The target is a glyoxalase-like domain-containing protein from Actinomycetes: MPLSIAQIVIDCADAQKLAAFWAEALDRPVDPGAGPEFATIGHGAASTGNAPALMFIAVPEPKRGKNRLHFDLAARQVPDWRSEVDRLLTLGATRVDEHQAFGWHWITMRDPEGNEFDLGAGAATS

The starting design is a 71-residue minibinder: SKEEARRSLQDMVEGFARKLFQYPKISVDGAEKNFVSIMAATGDPELLAEAKREAAELKKLQARLLREAAQ

Structure prediction before any mutation:
């Protein structure tokens, strides 16, 4: 049988708060029983489709350096991409940098624990 | 399905166990609350009992790892 991604594991300081951010960002509910030490999204009966489960585990080691893996969030066909950026900021994300070149436009952000991710406006339409 | 729910439990338990080897002091109680709550939500008493058994095994693993780390 082929290998599969069983879940994406995210080391963190506060699993409940970080899961709540990603749940709201992705419109995927936090699974029952979440707490500061451990939380999941997409396990149990909610484990359908192609989206992998997320598992947040509180660990004592703080984040060091930038992430070598990150999420790319697609704002496909969203004419109000800026309102998605604003929504993520309200949820507790922060801006890192904004990029606009050769008709492409995206923003790099951090989640509340400093994990980098990208939110793309897609290819520019003049 | 019951098969998908059991797979979810196995994945969570195995992922947490691997983290225990790296950080033996992380909270098994926090993980137990999650496993039990997710399996209870299925309404299946066998899955709930499995979640409780797996949590008990993780507590035993943690105790062993903490003893070895103290030497």
């Amino acid at each position: 049988m082929p290998l599969s991604i069983a879940q994406i594991v995210i080391d963190c300081a506060d699993a409940q708060k970080l899961a709540a951010f990603w749940a709201e960002a992705l419109d995927r509910p936090v699974d029952p029983g979440a707490g500061p030490e451990f939380a999941t999204i997409g396990h149990g009966a909610a484990s359908t489709g192609n989206a992998p489960a997320l598992m947040f585990i509180a660990v004592p080691e703080p984040k060091r350096g930038k992430n070598r893996l990150h999420f790319d969030l697609a704002a496909r066909q969203v004419p109000d991409w800026r309102s998605e950026v604003d929504r993520l900021l309200t949820l507790g994300a922060t801006r890192v940098d904004e990029h606009q070149a050769f008709g492409w436009h995206w923003i790099t952000m951090r989640d509340p624990e400093g994990n980098e991710f990208d939110l793309g406006a897609g290819a520019a339409t003049s | 399905s019951k098969e998908e729910a059991r797979r979810s439990l196995q994945d969570m338990v195995e992922g947490f166990a691997r983290k225990l080897f790296q950080y033996p002091k992380i909270s098994v109680d926090g993980a137990e609350k999650n496993f039990v709550s997710i399996m209870a939500a299925t309404g299946d008493p066998e899955l709930l009992a499995e979640a409780k058994r797996e949590a008990a095994e993780l507590k035993k693993l943690q105790a062993r790892l903490l003893r070895e780390a103290a030497q």

The site combines hydrophobic target residues (Phe38, Met55, Ile57, Val59) with loops bearing Pro32, His43 and Glu61. The binder meets it with its first two helices and their connecting loop. All structures and binding outcomes here are computed predictions, not laboratory measurements. Every replacement is in the binder, and each round is compared with the current lead.

Q: Round 1 changes serine 8 to asparagine and alanine 41 to glutamate. What happens?

A: The design ranks higher and becomes the current lead. On helix 2, Ala41 only grazed target Pro32, whereas the longer Glu41 rests against target Pro32 and Ala45 and hydrogen-bonds to the latter's backbone. On helix 1, Asn8 bonds to target His43's backbone, but the bond to target Gly44 disappears. Either replacement could be responsible.

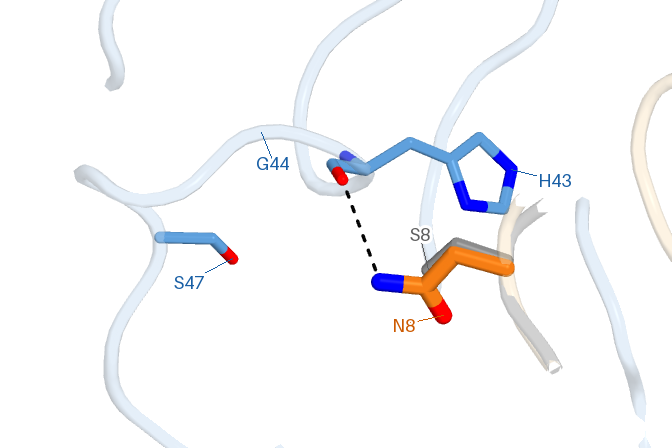
Serine 8 to asparagine beside target His43 and Gly44, with the old side chain gray, the new orange and target residues blue. Here and below, any dashes link polar atoms that lie close in one sampled model; the discussion ignores those that don't recur across predictions.

Q: Round 2 changes aspartate 11 to leucine, phenylalanine 16 to valine, isoleucine 26 to threonine and glycine 30 to phenylalanine. How does it fare?

A: It ranks lower. Val16 still touches target Phe38 and Ile57, Thr26 shifts from target Val59 to Ile57, and Leu11 keeps its predecessor's contacts. Shrinking two hydrophobic side chains may outweigh Phe30's added packing against target Glu37 and Phe38.

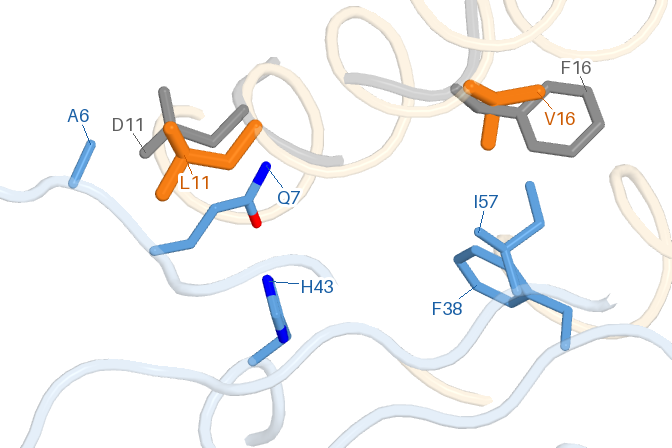
Aspartate 11 to leucine and phenylalanine 16 to valine, with target Ala6, Gln7, Phe38 and Ile57.

Q: Round 3 changes lysine 19 to glutamate, lysine 33 to leucine, phenylalanine 35 to tyrosine and glutamate 41 to glutamine. What follows?

A: This is a far poorer predicted binder, with no reliable placement on the target. Lys19, on helix 1, formed a salt bridge with target Asp11, so a glutamate there might be repelled. The other replacements may also contribute.

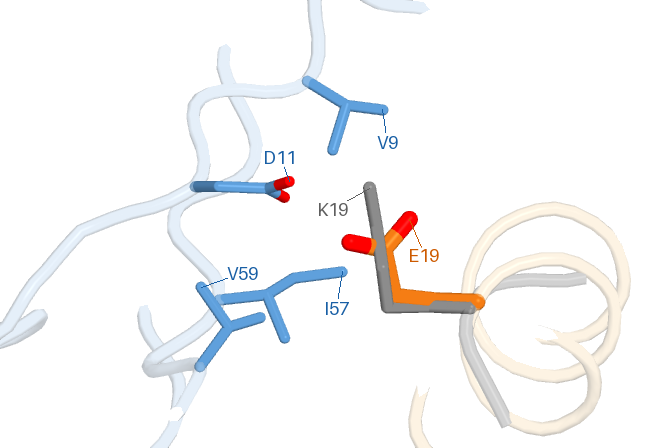
Lysine 19 to glutamate, with target Asp11, Ile57 and Val59.

Q: What does asparagine 34 to threonine do in round 4?

A: It ranks higher and is kept. On helix 2, Asn34 hydrogen-bonded to target Thr40 and the backbone of target Pro32. Thr34 bonds instead to target Gly33's backbone and stays against target Phe38. The more compact side chain may fit better between loop and ring.

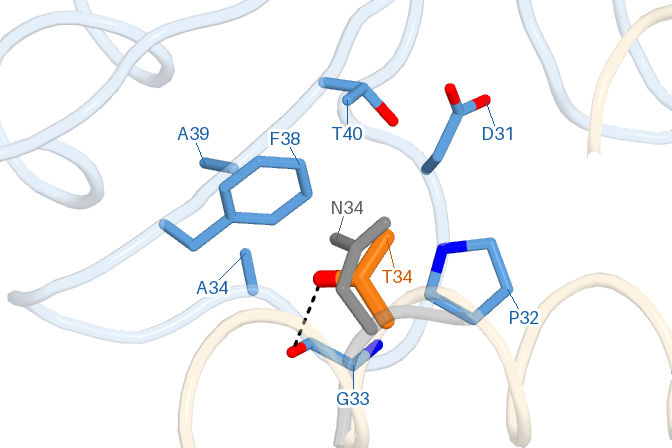
Asparagine 34 to threonine, with target Pro32, Gly33, Phe38 and Thr40.

Q: Round 5 pairs asparagine 8 to arginine with threonine 34 to alanine. What is the result?

A: The ranking is about level, and the current lead stays. Hydrogen bonds to the target backbone at His43 and Gly33 vanish, while packing against target His43 and Phe38 survives. Those bonds may matter less than fit.

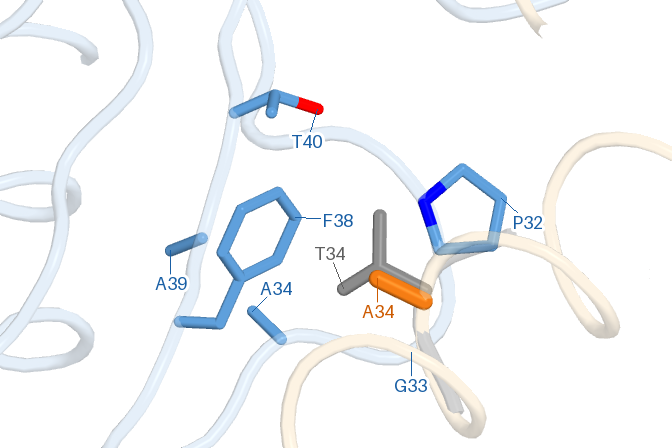
Threonine 34 to alanine, with target Gly33 and Phe38.

Q: How does isoleucine 38 to valine fare in round 6?

A: It makes little difference and is not kept. On helix 2, the shorter Val38 retains target Asp31 and Pro32 but no longer reaches target His43 and Gly44, suggesting that the extra reach is dispensable.

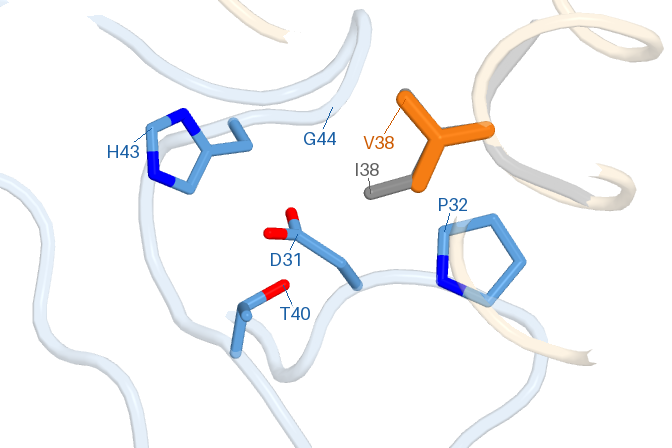
Isoleucine 38 to valine, with target Asp31, Pro32, His43 and Gly44.

Q: Round 7 changes tyrosine 23 to aspartate, serine 27 to asparagine, glycine 30 to alanine and isoleucine 38 to glutamine. What happens?

A: The design ranks far lower, and its docking becomes uncertain. In the binder's loop, Tyr23 lay along target Val59, Pro60 and Glu61, hydrogen-bonding to the last. Aspartate removes the ring and could repel that glutamate, though no replacement can be blamed alone.

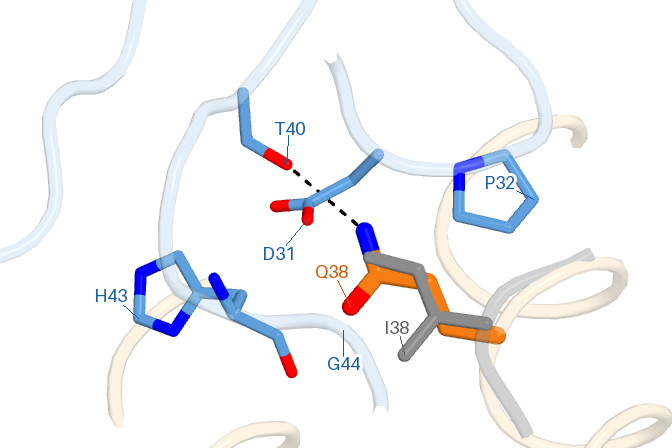
Isoleucine 38 to glutamine, with target Asp31, Pro32 and His43.

Q: What comes of alanine 31 to arginine in round 8?

A: Predicted binding is far poorer, with no dependable bound arrangement. Ala31, on helix 2, sat directly against target Phe38. A long, charged side chain probably cannot fit where a methyl group met the ring.

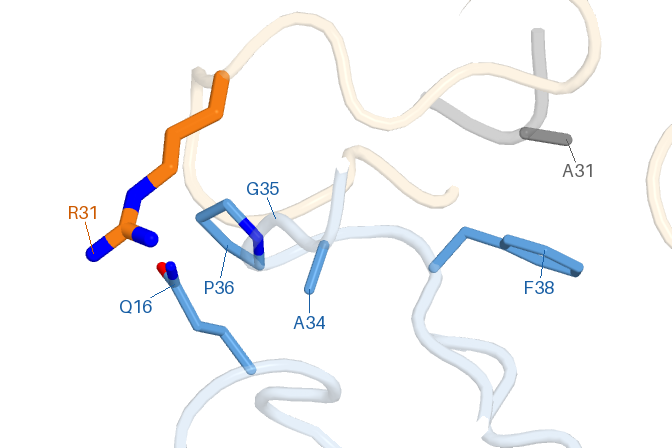
Alanine 31 to arginine, laid onto the earlier design's pose, with target Ala34, Pro36 and Phe38.

Q: Round 9 changes glutamate 3 to proline, asparagine 8 to serine, glutamate 14 to aspartate and isoleucine 38 to valine. Where does it rank?

A: It ranks higher, and all four replacements carry forward. Ser8 regains its original hydrogen bond to target His43. Val38 behaves as in round 6, where it was neutral, and binder Met12 again meets target Thr40. Positions 3 and 14 make no lasting target contact, and the source of the gain remains unresolved.

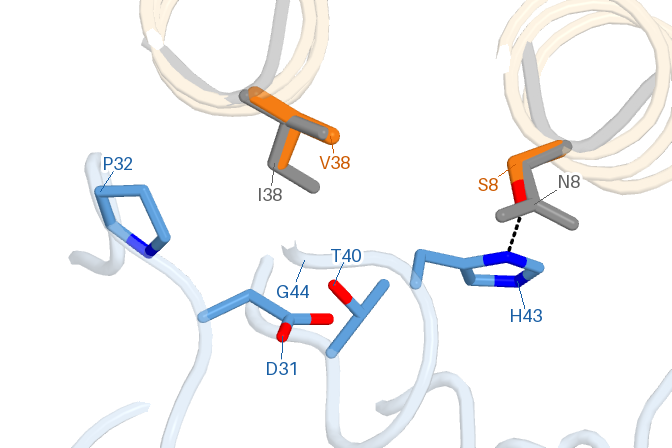
Isoleucine 38 to valine and asparagine 8 to serine, with target Asp31, Pro32 and His43.

Q: Round 10 changes alanine 5 to serine, glutamate 41 to alanine, arginine 53 to glutamine and leucine 58 to alanine. What follows?

A: The result is a poorer predicted binder. Of these positions, only 41 engaged the target, and alanine gives up its hold on target Pro32 and Ala45. This fits a useful role for Glu41, although shortening Leu58 could also loosen helix 3.

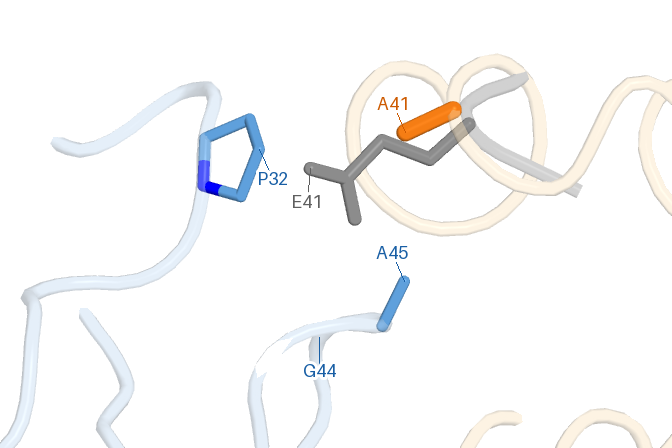
Glutamate 41 to alanine, with target Pro32 and Ala45.

Q: Round 11 changes serine 8 to histidine, tyrosine 23 to lysine, threonine 34 to histidine and glutamate 41 to glycine. How does it compare?

A: It ranks far lower. His34 gains contacts, including hydrogen bonds to target Pro32 and Thr40, and His8 still bonds to target His43. Lys23 forms a salt bridge with target Glu61 but loses target Pro60, while Gly41 disengages. Lost packing or crowding at position 34 may outweigh the new bonds.

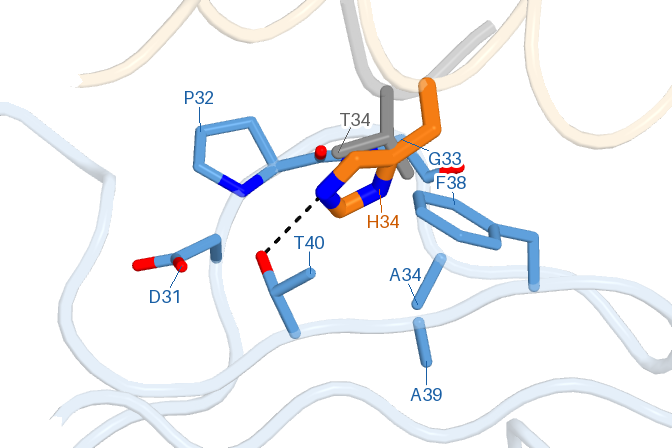
Threonine 34 to histidine, with target Pro32, Gly33, Phe38 and Thr40.

Q: Round 12 changes aspartate 11 to leucine, phenylalanine 16 to leucine, glycine 30 to tyrosine and glutamate 41 to glutamine. What is the effect?

A: The design ranks lower. Leu16 keeps target Ile57 but loses target Phe38, and binder Ile26 leaves target Val59. Tyr30 spreads along target Ala34 to Glu37, Leu11 adds target His43, and Gln41 preserves glutamate's contacts. Losing the ring at 16 is a plausible cause, but as in round 2, positions 11 and 30 change too.

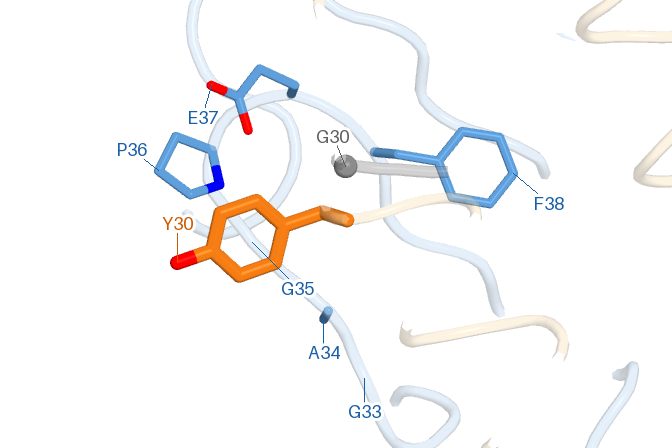
Glycine 30 to tyrosine, with target Ala34, Gly35, Pro36 and Glu37.

Q: Round 13 changes phenylalanine 16 to serine, lysine 19 to phenylalanine, glycine 30 to arginine and threonine 34 to arginine. What happens?

A: It is a far poorer predicted binder and cannot be placed with confidence. The replacements remove the ring beside target Phe38 and the charge paired with target Asp11. Two bulky arginines may also crowd helix 2's interface.

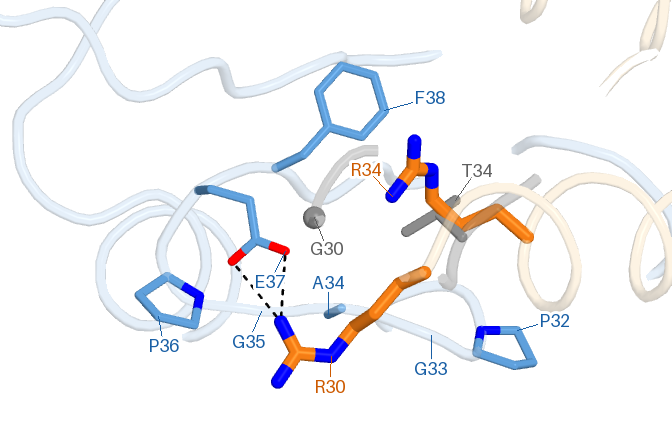
Threonine 34 to arginine and glycine 30 to arginine, with target Gly33, Glu37 and Phe38.

Q: What does arginine 53 to glutamine do in round 14?

A: The ranking hardly moves, so the current lead stands. Neither side chain at this helix 3 position consistently touches the target.

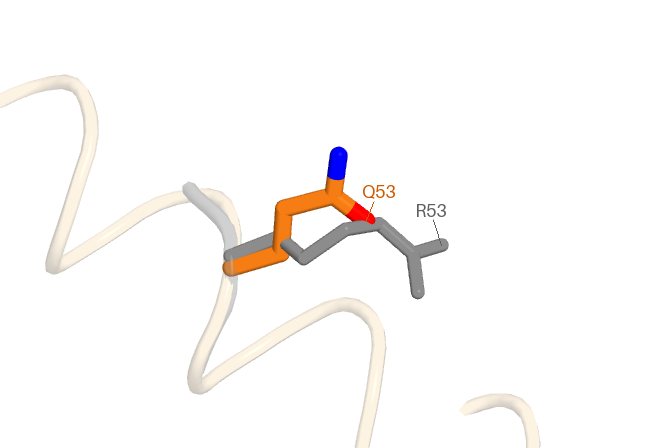
Arginine 53 to glutamine, with no target residue near enough to draw.

Q: How does glutamate 57 to serine fare in round 15?

A: It ranks about the same and is dropped. This helix 3 position also lies outside the interface, which probably explains why its charge matters little.

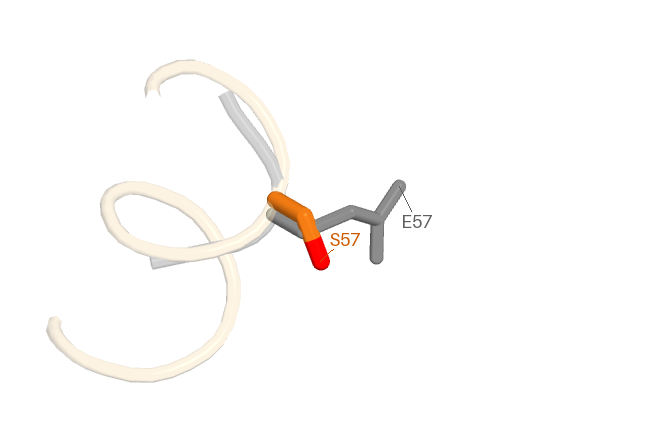
Glutamate 57 to serine, with no target residue nearby.

Q: What comes of aspartate 11 to asparagine in round 16?

A: Predicted binding is essentially unchanged, and the binder keeps Asp11. Both residues lean on target Ala6 and hydrogen-bond to target Gln7 through their own backbone, which requires no side-chain charge.

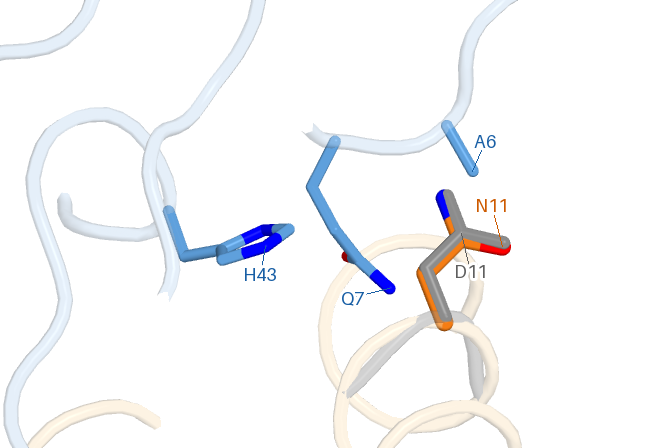
Aspartate 11 to asparagine, with target Ala6, Gln7 and His43.

Q: Round 17 changes alanine 5 to serine, arginine 18 to glutamine, phenylalanine 21 to glutamine and arginine 53 to glutamine. Where does it rank?

A: It ranks higher and becomes the current lead. These positions on helices 1 and 3 make no persistent target contact before or after, so contacts do not explain the gain.

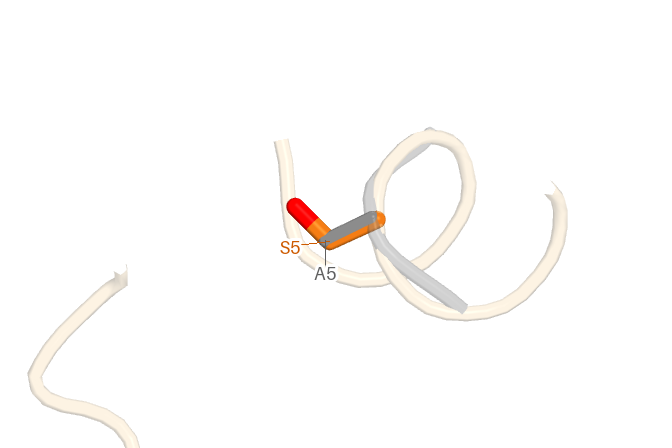
Alanine 5 to serine, with no target residue close enough to show.

The best design overall carries forward rounds 1, 4, 9 and 17 and is a far better predicted binder than the start: SKPESRRSLQDMVDGFAQKLQQYPKISVDGAEKTFVSVMAETGDPELLAEAKQEAAELKKLQARLLREAAQ

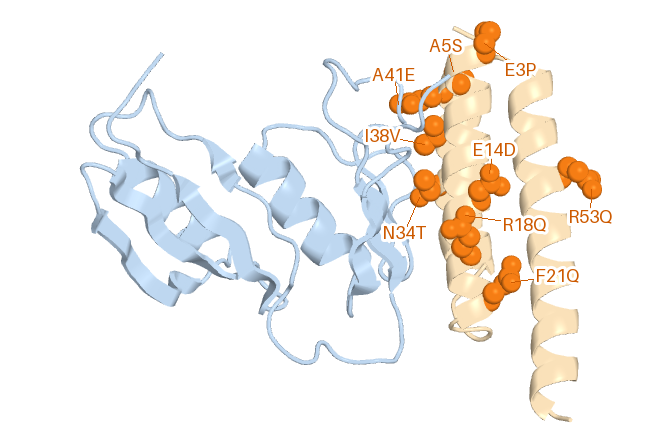
The final complex, with the target pale blue, the binder pale orange and side chains that differ from the start as orange spheres.

The predictions favor hydrophobic cover over target Phe38, Ile57 and Val59, supplied by binder Phe16, Tyr23, Ile26, Ala31 and Phe35. The clearest evidence, from single replacements, supports a small residue at binder position 31 and threonine over asparagine at 34, while 38 accepts isoleucine or valine. Combined replacements suggest keeping aromatic rings at 16 and 23, a positive charge at 19 facing target Asp11, serine at 8 beside target His43, and a long polar side chain at 41 reaching target Ala45.

They disfavor arginine at 31 and, less certainly, bulky residues at 30 or 34 and acidic ones at 19 or 23. Extra contacts alone do not make a better predicted binder.